# Mutating a nanobody against a DUF86 protein

The target is a bacterial protein containing a DUF86 domain.

Target sequence: MNRDKVYIEHIIECIEKVEEMSLEGKGAFLDNYKVRDVILRNLQVMAESTQRISQDMKESNPNVKWSQISGFRNVLVHEYMGLDMELVWAVIENDIPILKKTIKNISKKL

Starting nanobody (VHH): QVQLVESGGGLVQVGGSLRLSCVVSGSVDDLRAVGWYRQAPGKRREMVADINNRGTTNYAGSVKGRFTISRDNAKKTSYLQMNNVKPEDTGVYYCRLLGFASYWGQGTQVTVSS

Backbone model:
Amino acid sequence: MNRDKVYIEHIIECIEKVEEMSLEGKGAFLDNYKVRDVILRNLQVMAESTQRISQDMKESNPNVKWSQISGFRNVLVHEYMGLDMELVWAVIENDIPILKKTIKNISKKL
Amino acid sequence: QVQLVESGGGLVQVGGSLRLSCVVSGSVDDLRAVGWYRQAPGKRREMVADINNRGTTNYAGSVKGRFTISRDNAKKTSYLQMNNVKPEDTGVYYCRLLGFASYWGQGTQVTVSS
């Protein structure tokens, strides 16, 4: 089995969980720690999974912002006490739908 | 590389107006979400306003009705119109690109004098 395929499918699963929980809205994200914790964990696991994609796959798909996603993982991990919730919500609203489309296209070609 | 350059800051009298601009350059395809933040002396940097890629805006309560954020995607520029300014609006104003990668401008000083 292609190891990249496993990580690609895992990224899709994480994105889908983030999208499902984000349907509760920004208010729930800010005020309900259970909603927030599920979103944050899945965003972190998603970003970690992108770090494990092979270099060949990344070079073949330069339209995915691989290094930016890796940087975002560091934001999620290292800013525990002062995590910027406005930034995270902006990522959910703007970046995640674009990434989902791109990653799903990669998945179809595997 | 991405750069954000703020301009339009300066000295303004209480009740006056200023328009701040943030020009984004470098390897960025379009404006994503843009935020404006400010930092008064001895205080934490705080959000003032933001605008997402669909044009939806949010404002801090302290500036609602007085400040207006906007964007011009063709010019890769965000604007912050500051009306009826108050002494508590004094500070360094920063623009920020929000996304997987976040970028900050270097800031522009706004000083409200009586």

The site is mostly helical. It includes the target's hydrophobic Met46, Ile69, Phe72, Leu87, Ala90, Val91 and Leu99, acidic Asp84, Glu86, Glu93 and Asp95, and polar or basic Lys26, Lys65, Gln68 and Asn94. Numbering is sequential along each chain, and residues belong to the nanobody unless labelled as the target's.

All structures and binding outcomes here are computed, not measured. Each variant is compared with the template, the best design so far.

## Variant 1: Asp29→Glu + Asn52→Lys

This variant is expected to be a weaker binder than the starting design. In CDR1, Asp29 forms a salt bridge with target Lys65, whereas the longer glutamate finds no steady partner. In CDR2, Asn52 only grazes target Glu93 and Asn94, and lysine rests against that glutamate. The new contact may not repay the lost salt bridge.

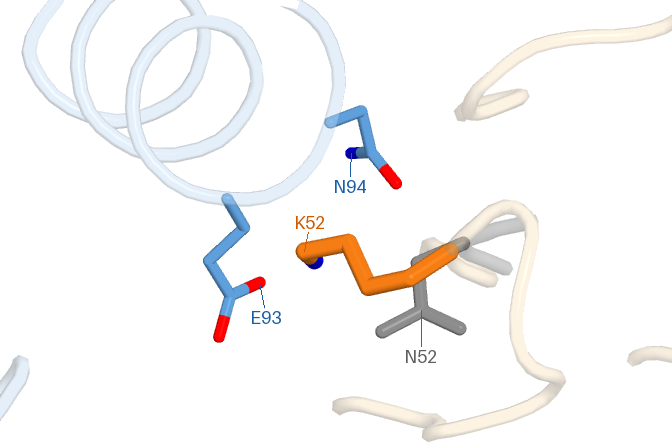
Asn52→Lys near target Glu93 and Asn94, with the old side chain gray, the new one orange and target residues blue. These views use one predicted model apiece and draw its polar contacts as dashes; the text goes by what most predictions agree on, which may be fewer bonds.

## Variant 2: Leu98→Phe + Phe100→Tyr

Predicted affinity falls sharply, and no reliable pose emerges. In the template's CDR3, Leu98 lies against target Leu87 and Ala90. Phe100 sits in a largely hydrophobic pocket formed by target Met46, Gln68, Ile69, Phe72, Val91, Asp95 and Leu99, with a backbone hydrogen bond to the aspartate. Burying a hydroxyl there could be costly, as could a rigid ring at 98.

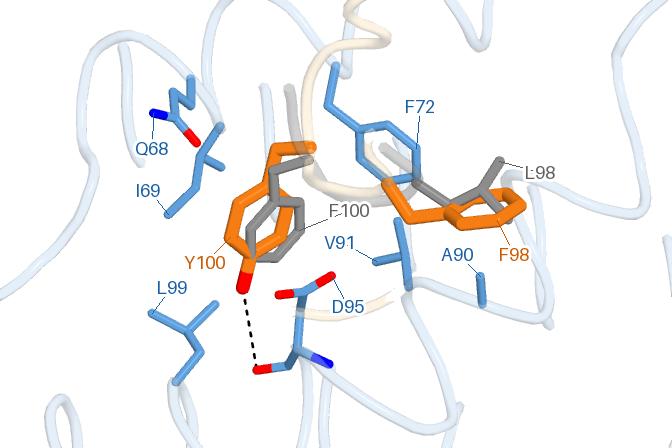
Phe100→Tyr and Leu98→Phe with target Gln68, Ile69, Phe72, Ala90, Val91 and Asp95.

## Variant 3: Leu98→Met

The variant ranks higher and becomes the template. Methionine keeps leucine's contacts with target Leu87 and Ala90 and also reaches target Glu86, probably because an unbranched, flexible chain follows the helix surface more easily. Elsewhere, Arg32 settles against target Ile98 and Arg96 against target Leu87, while Asn53 loses its hydrogen bond to target Asn94.

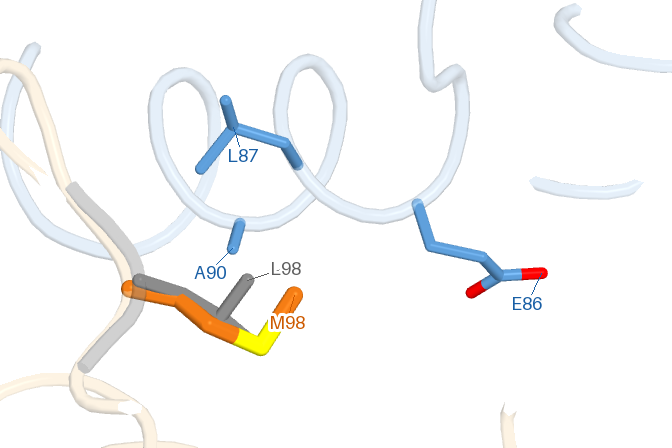
Leu98→Met beside target Glu86, Leu87 and Ala90.

## Variant 4: Arg32→Leu + Asn58→Thr + Arg96→Asn + Phe100→Gly

This combination ranks far lower, with no dependable model of the complex. Glycine removes the ring that fills the pocket, and asparagine cannot reproduce the salt bridge from Arg96 to target Asp84. Arg32, against target Ile98, and Asn58, skimming target Lys26, have less to lose. The emptied pocket is the likeliest cause, though it is not isolated.

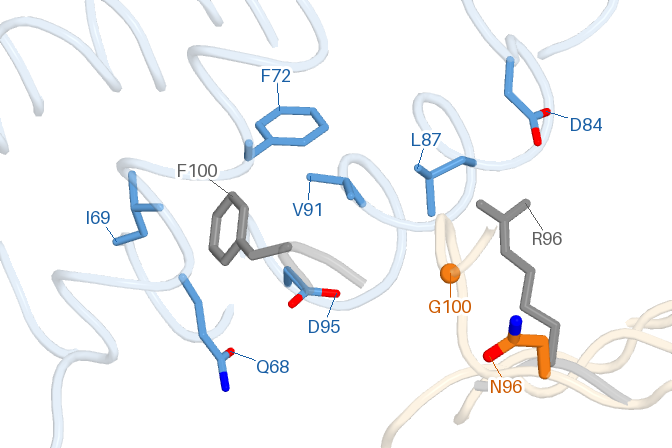
Phe100→Gly and Arg96→Asn laid onto the template's pose, with target Ile69, Phe72, Asp84, Leu87 and Val91.

## Variant 5: Ala33→Thr + Asp50→Thr

Predicted affinity rises, and both mutations are carried forward. Ala33 in CDR1 hardly reaches the target, but threonine packs against target Ala90 and hydrogen-bonds to target Asn94. In CDR2, Asp50 holds a negative charge close to target Glu86. Neutral threonine presumably relieves that repulsion, and Asn58 now hydrogen-bonds to the glutamate. Either mutation could account for the gain, which comes despite Arg32 losing its packing on target Ile98 and Met98 on target Ala90.

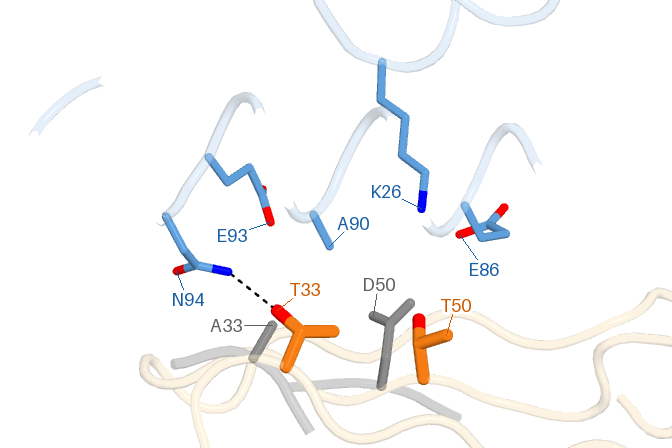
Ala33→Thr and Asp50→Thr with target Lys26, Glu86, Ala90, Glu93 and Asn94.

## Variant 6: Thr33→Pro + Gly99→Leu

A much weaker binder is expected, and its placement is uncertain. Proline lacks the hydroxyl that threonine can offer target Asn94, and it constrains the backbone. Gly99 lies just before the pocket residue and brushes target Leu87, Val91 and Asp95, so a leucine may crowd this stretch of CDR3.

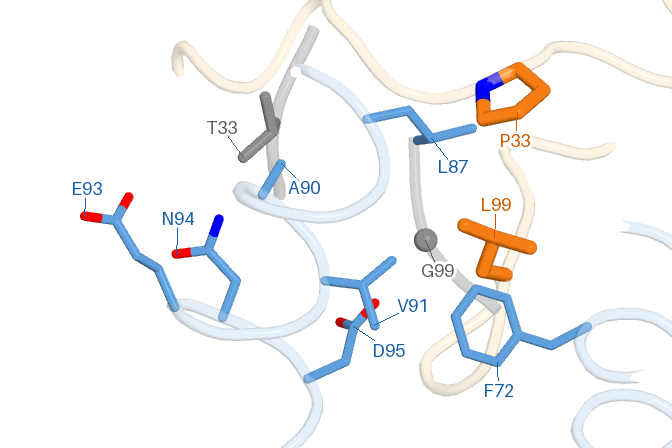
Gly99→Leu and Thr33→Pro with target Leu87, Ala90, Val91, Asn94 and Asp95.

## Variant 7: Arg32→Gly + Ala101→Lys

This pair ranks higher and gives the next template. Arg32 has a salt bridge to target Asp95 at this stage, which glycine gives up for a faint contact with target Asn94. Lys101 lies against target Gln68, as alanine did. These contacts do not explain the improvement.

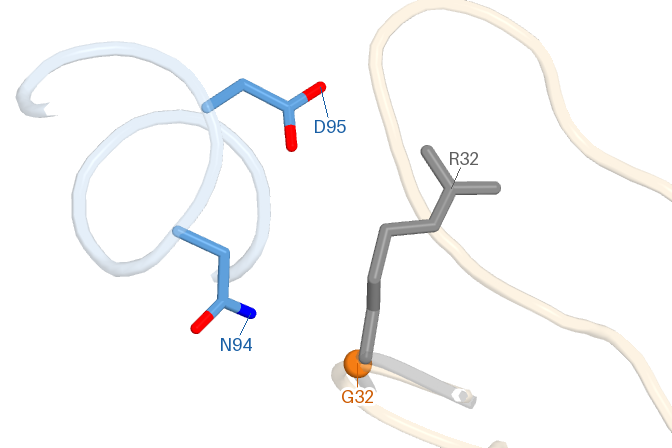
Arg32→Gly near target Asn94 and Asp95.

## Variant 8: Lys101→Tyr + Tyr103→Phe

Predicted affinity is essentially unchanged, so the template stays. Tyrosine at 101 keeps the contact with target Gln68, while phenylalanine at 103 loses a marginal one. Asn52 and Asn53 gain contacts with target Asn94, but Thr33 and Asn58 lose their hydrogen bonds and Phe100 draws away from target Met46. The shifts may cancel, and position 101 appears tolerant.

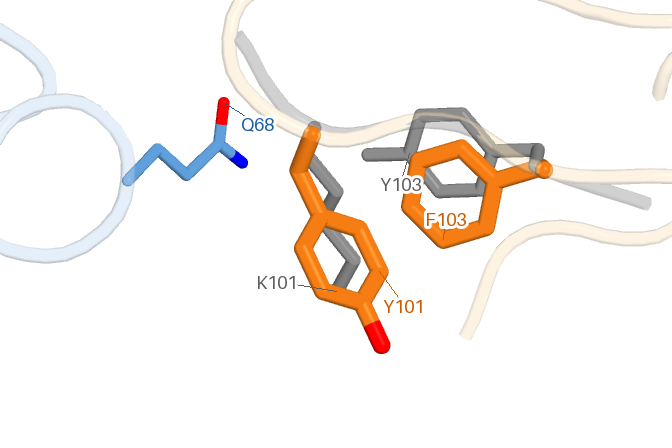
Lys101→Tyr and Tyr103→Phe beside target Gln68.

## Variant 9: Gly99→Ser + Phe100→Lys

The ranking drops steeply, and the model gives no trustworthy pose. Lysine would put a charge among the hydrophobic side chains that surround Phe100, which is usually expensive. Serine also adds a side chain where glycine runs close to the target, and its share of the loss cannot be separated.

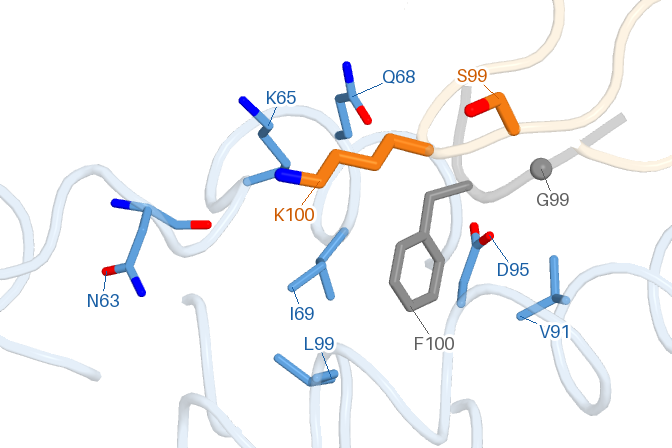
Phe100→Lys and Gly99→Ser laid onto the template's pose, with target Lys65, Gln68, Ile69, Val91, Asp95 and Leu99.

## Variant 10: Thr33→Glu + Arg54→His

This variant is expected to bind far more weakly and has no well-defined pose. Arg54 in CDR2 forms a salt bridge with target Glu93, which a shorter, mostly neutral histidine is unlikely to keep. Glutamate at 33 replaces the threonine that meets target Ala90 and Asn94. Both mutations make the nanobody more negative beside an acidic helix, a plausible source of the loss.

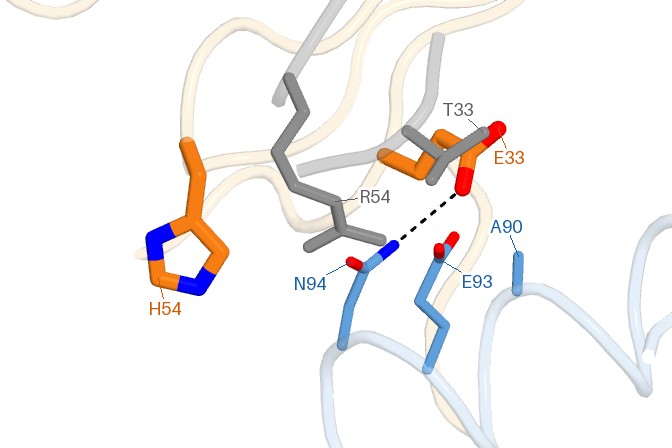
Thr33→Glu and Arg54→His with target Ala90, Glu93 and Asn94.

## Variant 11: Met98→Asn + Phe100→Tyr

Predicted affinity is much lower, again without a credible pose. Short, polar asparagine is a poor substitute for methionine against target Glu86 and Leu87. Tyrosine at 100 fares as it did in variant 2, suggesting that the pocket dislikes its hydroxyl, but position 98 changes in both cases.

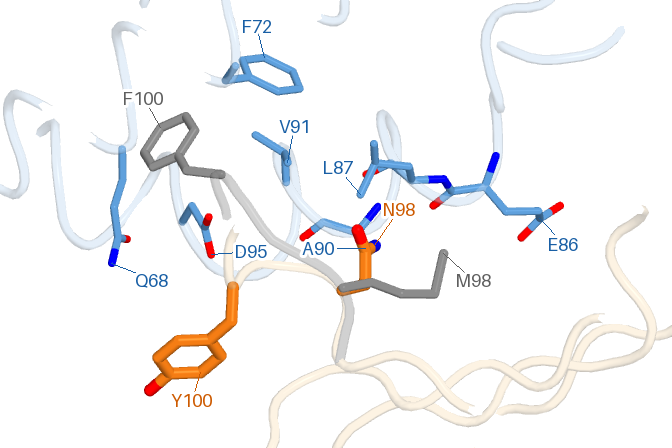
Phe100→Tyr and Met98→Asn laid onto the template's pose, with target Phe72, Glu86, Leu87, Val91 and Asp95.

## Variant 12: Gly99→Arg

This single mutation ranks far lower. Arginine gains a salt bridge with target Asp95, and Met98 regains target Ala90. However, framework residue Tyr37 loses both its hydrogen bond and its packing with target Asp84, and Asn58 loses its bond to target Glu86. A side chain at 99 seems to shift the nanobody, costing more than the new salt bridge supplies.

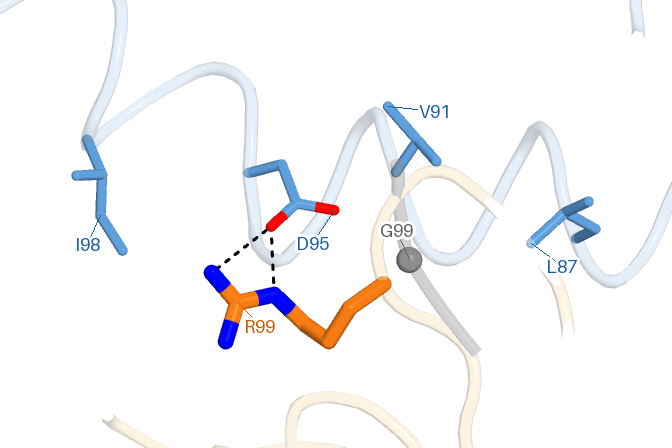
Gly99→Arg with target Leu87, Val91, Asp95 and Ile98.

## Variant 13: Asp30→Asn

The variant ranks level with the template and is not kept. Neither side chain at this CDR1 position has a lasting contact with the target, which probably explains why removing the charge matters so little.

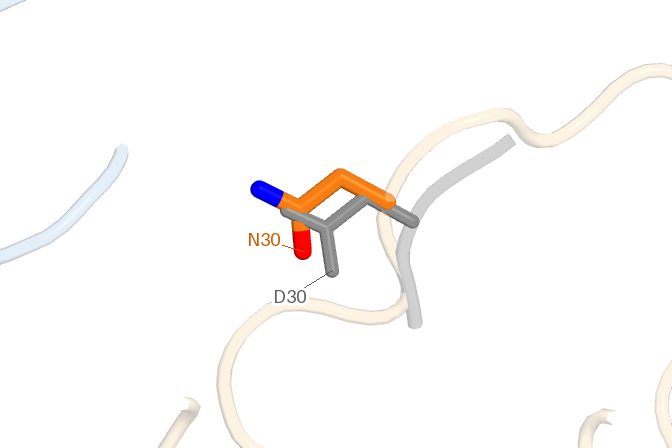
Asp30→Asn, with no target residue close enough to be drawn.

## Variant 14: Thr50→His + Asn52→Lys

Predicted affinity falls a long way. Histidine replaces threonine's packing against target Glu86 with a hydrogen bond, and lysine turns the hydrogen bond from Asn52 to target Glu93 into a salt bridge. Phe100 also reaches target Ile96, while Asn58 loses its bond to target Glu86. These mostly favorable contacts do not account for so large a drop, although the longer side chains may fit CDR2 poorly.

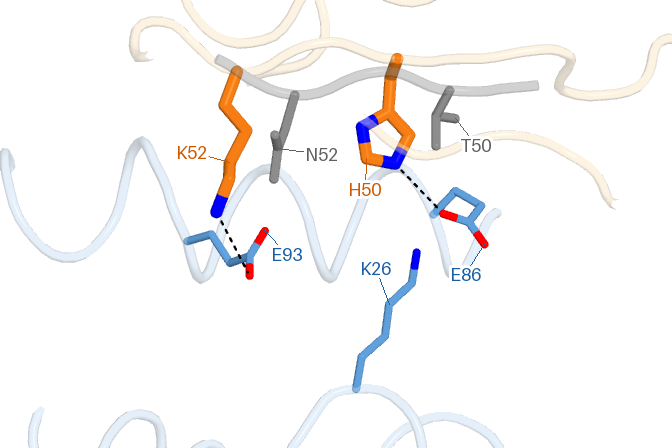
Asn52→Lys and Thr50→His with target Lys26, Glu86 and Glu93.

## Variant 15: Thr33→Val + Gly99→Gln

A weaker binder is predicted. Valine matches threonine's shape and touches target Ala90 and Asn94, but its side chain cannot hydrogen-bond. Glutamine reaches target Lys65, Tyr103 gains a bond to target Gln68, and Met98 meets target Ala90. Tyr37 and Asn58 lose the same contacts as in variant 12, again suggesting displacement by a side chain at 99.

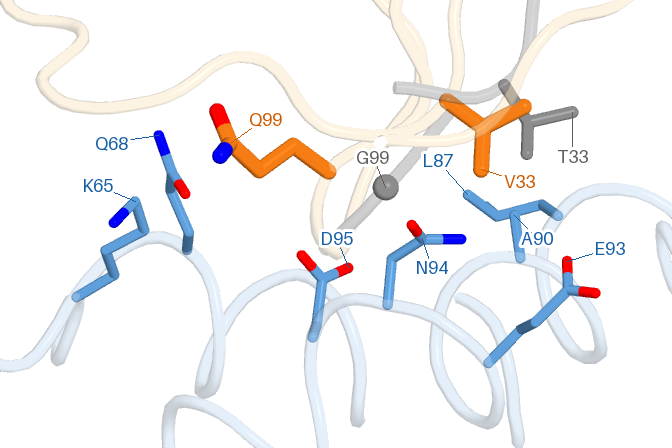
Thr33→Val and Gly99→Gln with target Lys65, Gln68, Ala90, Asn94 and Asp95.

## Variant 16: Thr50→Asp + Met98→Ile + Phe100→Leu + Lys101→Glu

The set ranks far below the template. Leucine keeps the backbone bond at 100 but no longer reaches target Met46 or Leu99, and isoleucine trades target Glu86 for Ala90. Asp50 brings back the like charge beside that glutamate. Tyr37 also leaves target Asp84, and Thr33 leaves target Ala90. New salt bridges from Asp50 to target Lys26 and from Glu101 to target Lys65 apparently cannot offset these losses.

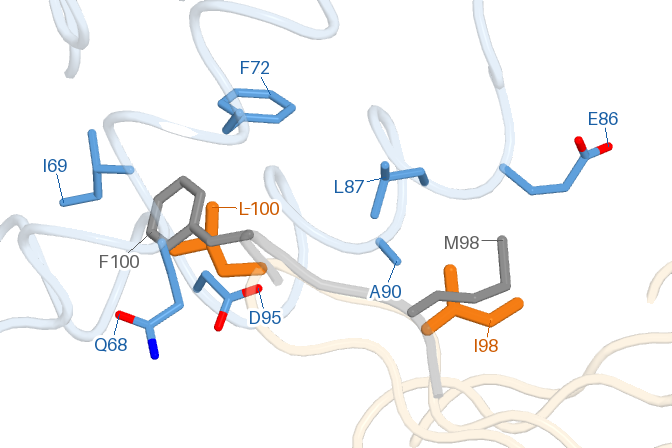
Phe100→Leu and Met98→Ile with target Ile69, Phe72, Glu86, Leu87, Ala90 and Asp95.

## Variant 17: Asn58→Arg + Gly99→Leu

This variant is expected to be a far weaker binder. Arginine gives up the hydrogen bond to target Glu86 and places a positive charge near target Lys26. Leucine makes only glancing contacts despite its bulk. Met98 gains target Ala90 as Thr33 loses it, and Tyr37 again parts from target Asp84. Repulsion and crowding may both contribute.

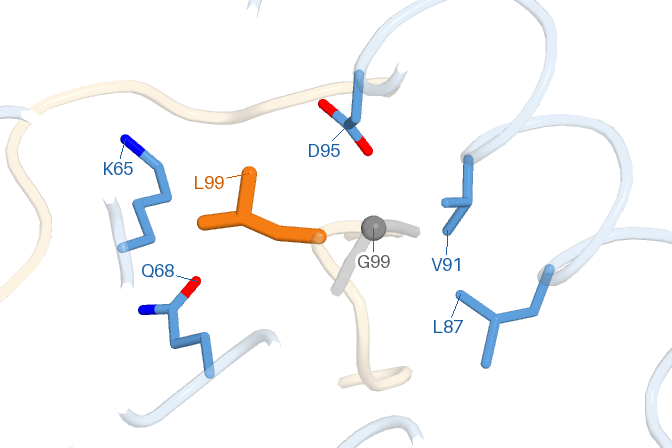
Gly99→Leu with target Lys65, Gln68, Leu87, Val91 and Asp95.

## Variant 18: Asp30→Asn + Val34→Ile + Arg96→Val + Phe100→Trp

Predicted affinity rises, and all four mutations enter the template. Tryptophan retains every contact of Phe100 and extends to target Lys65 and Ile96. Thr33 gains a hydrogen bond to target Glu93, Asn52 packs against that residue, and Met98 recovers target Ala90. Valine sacrifices the salt bridge to target Asp84, Ile34 has no steady target contact, and Asn30 made no difference alone. A fuller pocket is the most plausible explanation, although tryptophan is not tested separately.

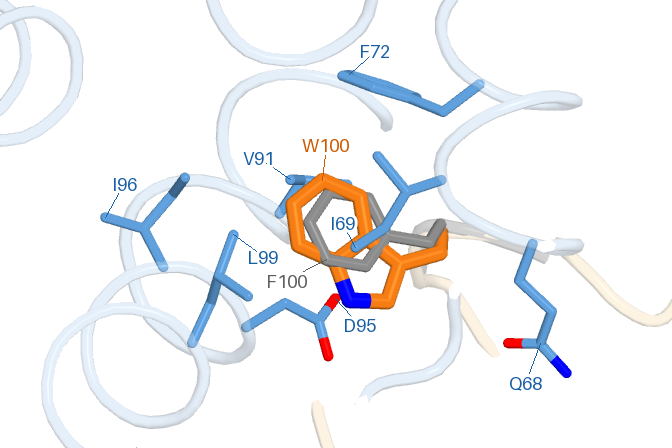
Phe100→Trp among target Gln68, Ile69, Phe72, Val91, Asp95, Ile96 and Leu99.

## Variant 19: Asn30→Leu + Thr33→His + Trp100→Phe + Lys101→His

The variant ranks lower and is set aside. Phenylalanine still occupies the pocket but loses target Lys65. Histidine at 33 keeps a hydrogen bond to target Glu93 while dropping the one to target Asn94, and Asn52 loses its packing. Leu30 remains peripheral, and His101 still meets target Gln68. The result fits a preference for Trp100, Thr33 or both.

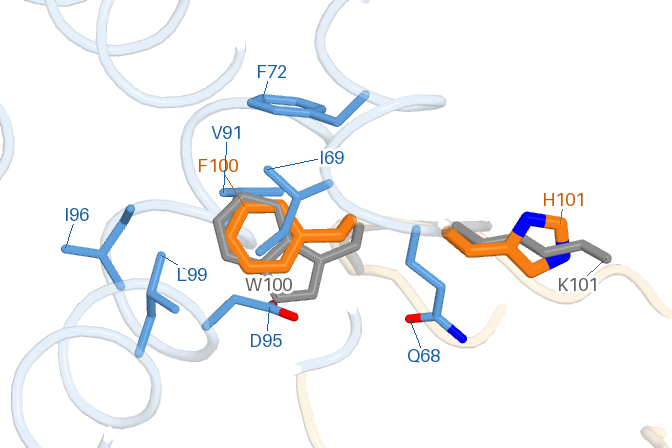
Trp100→Phe and Lys101→His with target Gln68, Ile69, Phe72, Val91, Asp95, Ile96 and Leu99.

## The best design

Variant 18 is the best overall. It ranks far above the starting nanobody, and its interface is predicted with confidence. It carries Asp30→Asn + Arg32→Gly + Ala33→Thr + Val34→Ile + Asp50→Thr + Arg96→Val + Leu98→Met + Phe100→Trp + Ala101→Lys.

Final sequence: QVQLVESGGGLVQVGGSLRLSCVVSGSVDNLGTIGWYRQAPGKRREMVATINNRGTTNYAGSVKGRFTISRDNAKKTSYLQMNNVKPEDTGVYYCVLMGWKSYWGQGTQVTVSS

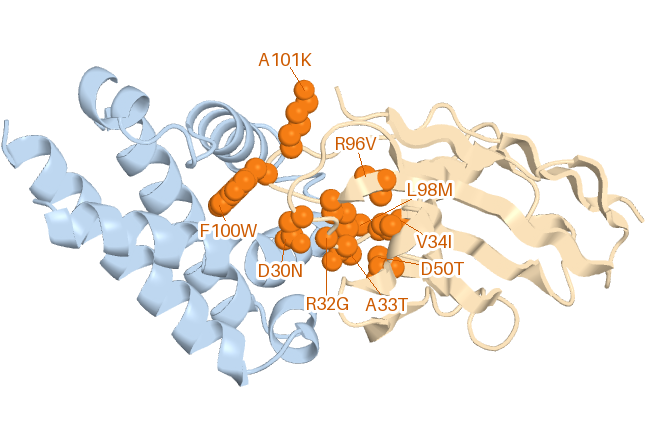
The whole final complex, with the target pale blue, the nanobody pale orange and side chains that differ from the start as orange spheres.

## What this target wants

The predictions favor a CDR3 with a large, mostly nonpolar aromatic at 100, filling the pocket around target Met46, Ile69, Phe72, Val91 and Leu99 while its backbone bonds to target Asp95. Tryptophan appears in the best design, and phenylalanine also fits. Flexible methionine is favored at 98, along target Glu86, Leu87 and Ala90, with glycine at 99. Position 101 accepts varied side chains against target Gln68.

Around this core, the models favor compact, neutral polar residues: Thr33 for target Ala90, Glu93 and Asn94, Asn52 for target Glu93, and Thr50 and Asn58 near target Glu86. The framework contributes too, with Tyr37 on target Asp84 and Met47 on target Glu86.

The predictions argue against any side chain tried at 99, against small, charged or hydroxyl-bearing residues at 100, and against like charges near target Glu86, Glu93 or Lys26, though most of this evidence comes from combined mutations. Added salt bridges repeatedly fail to improve the ranking, so a filled pocket and intact surrounding hydrogen bonds appear to matter more.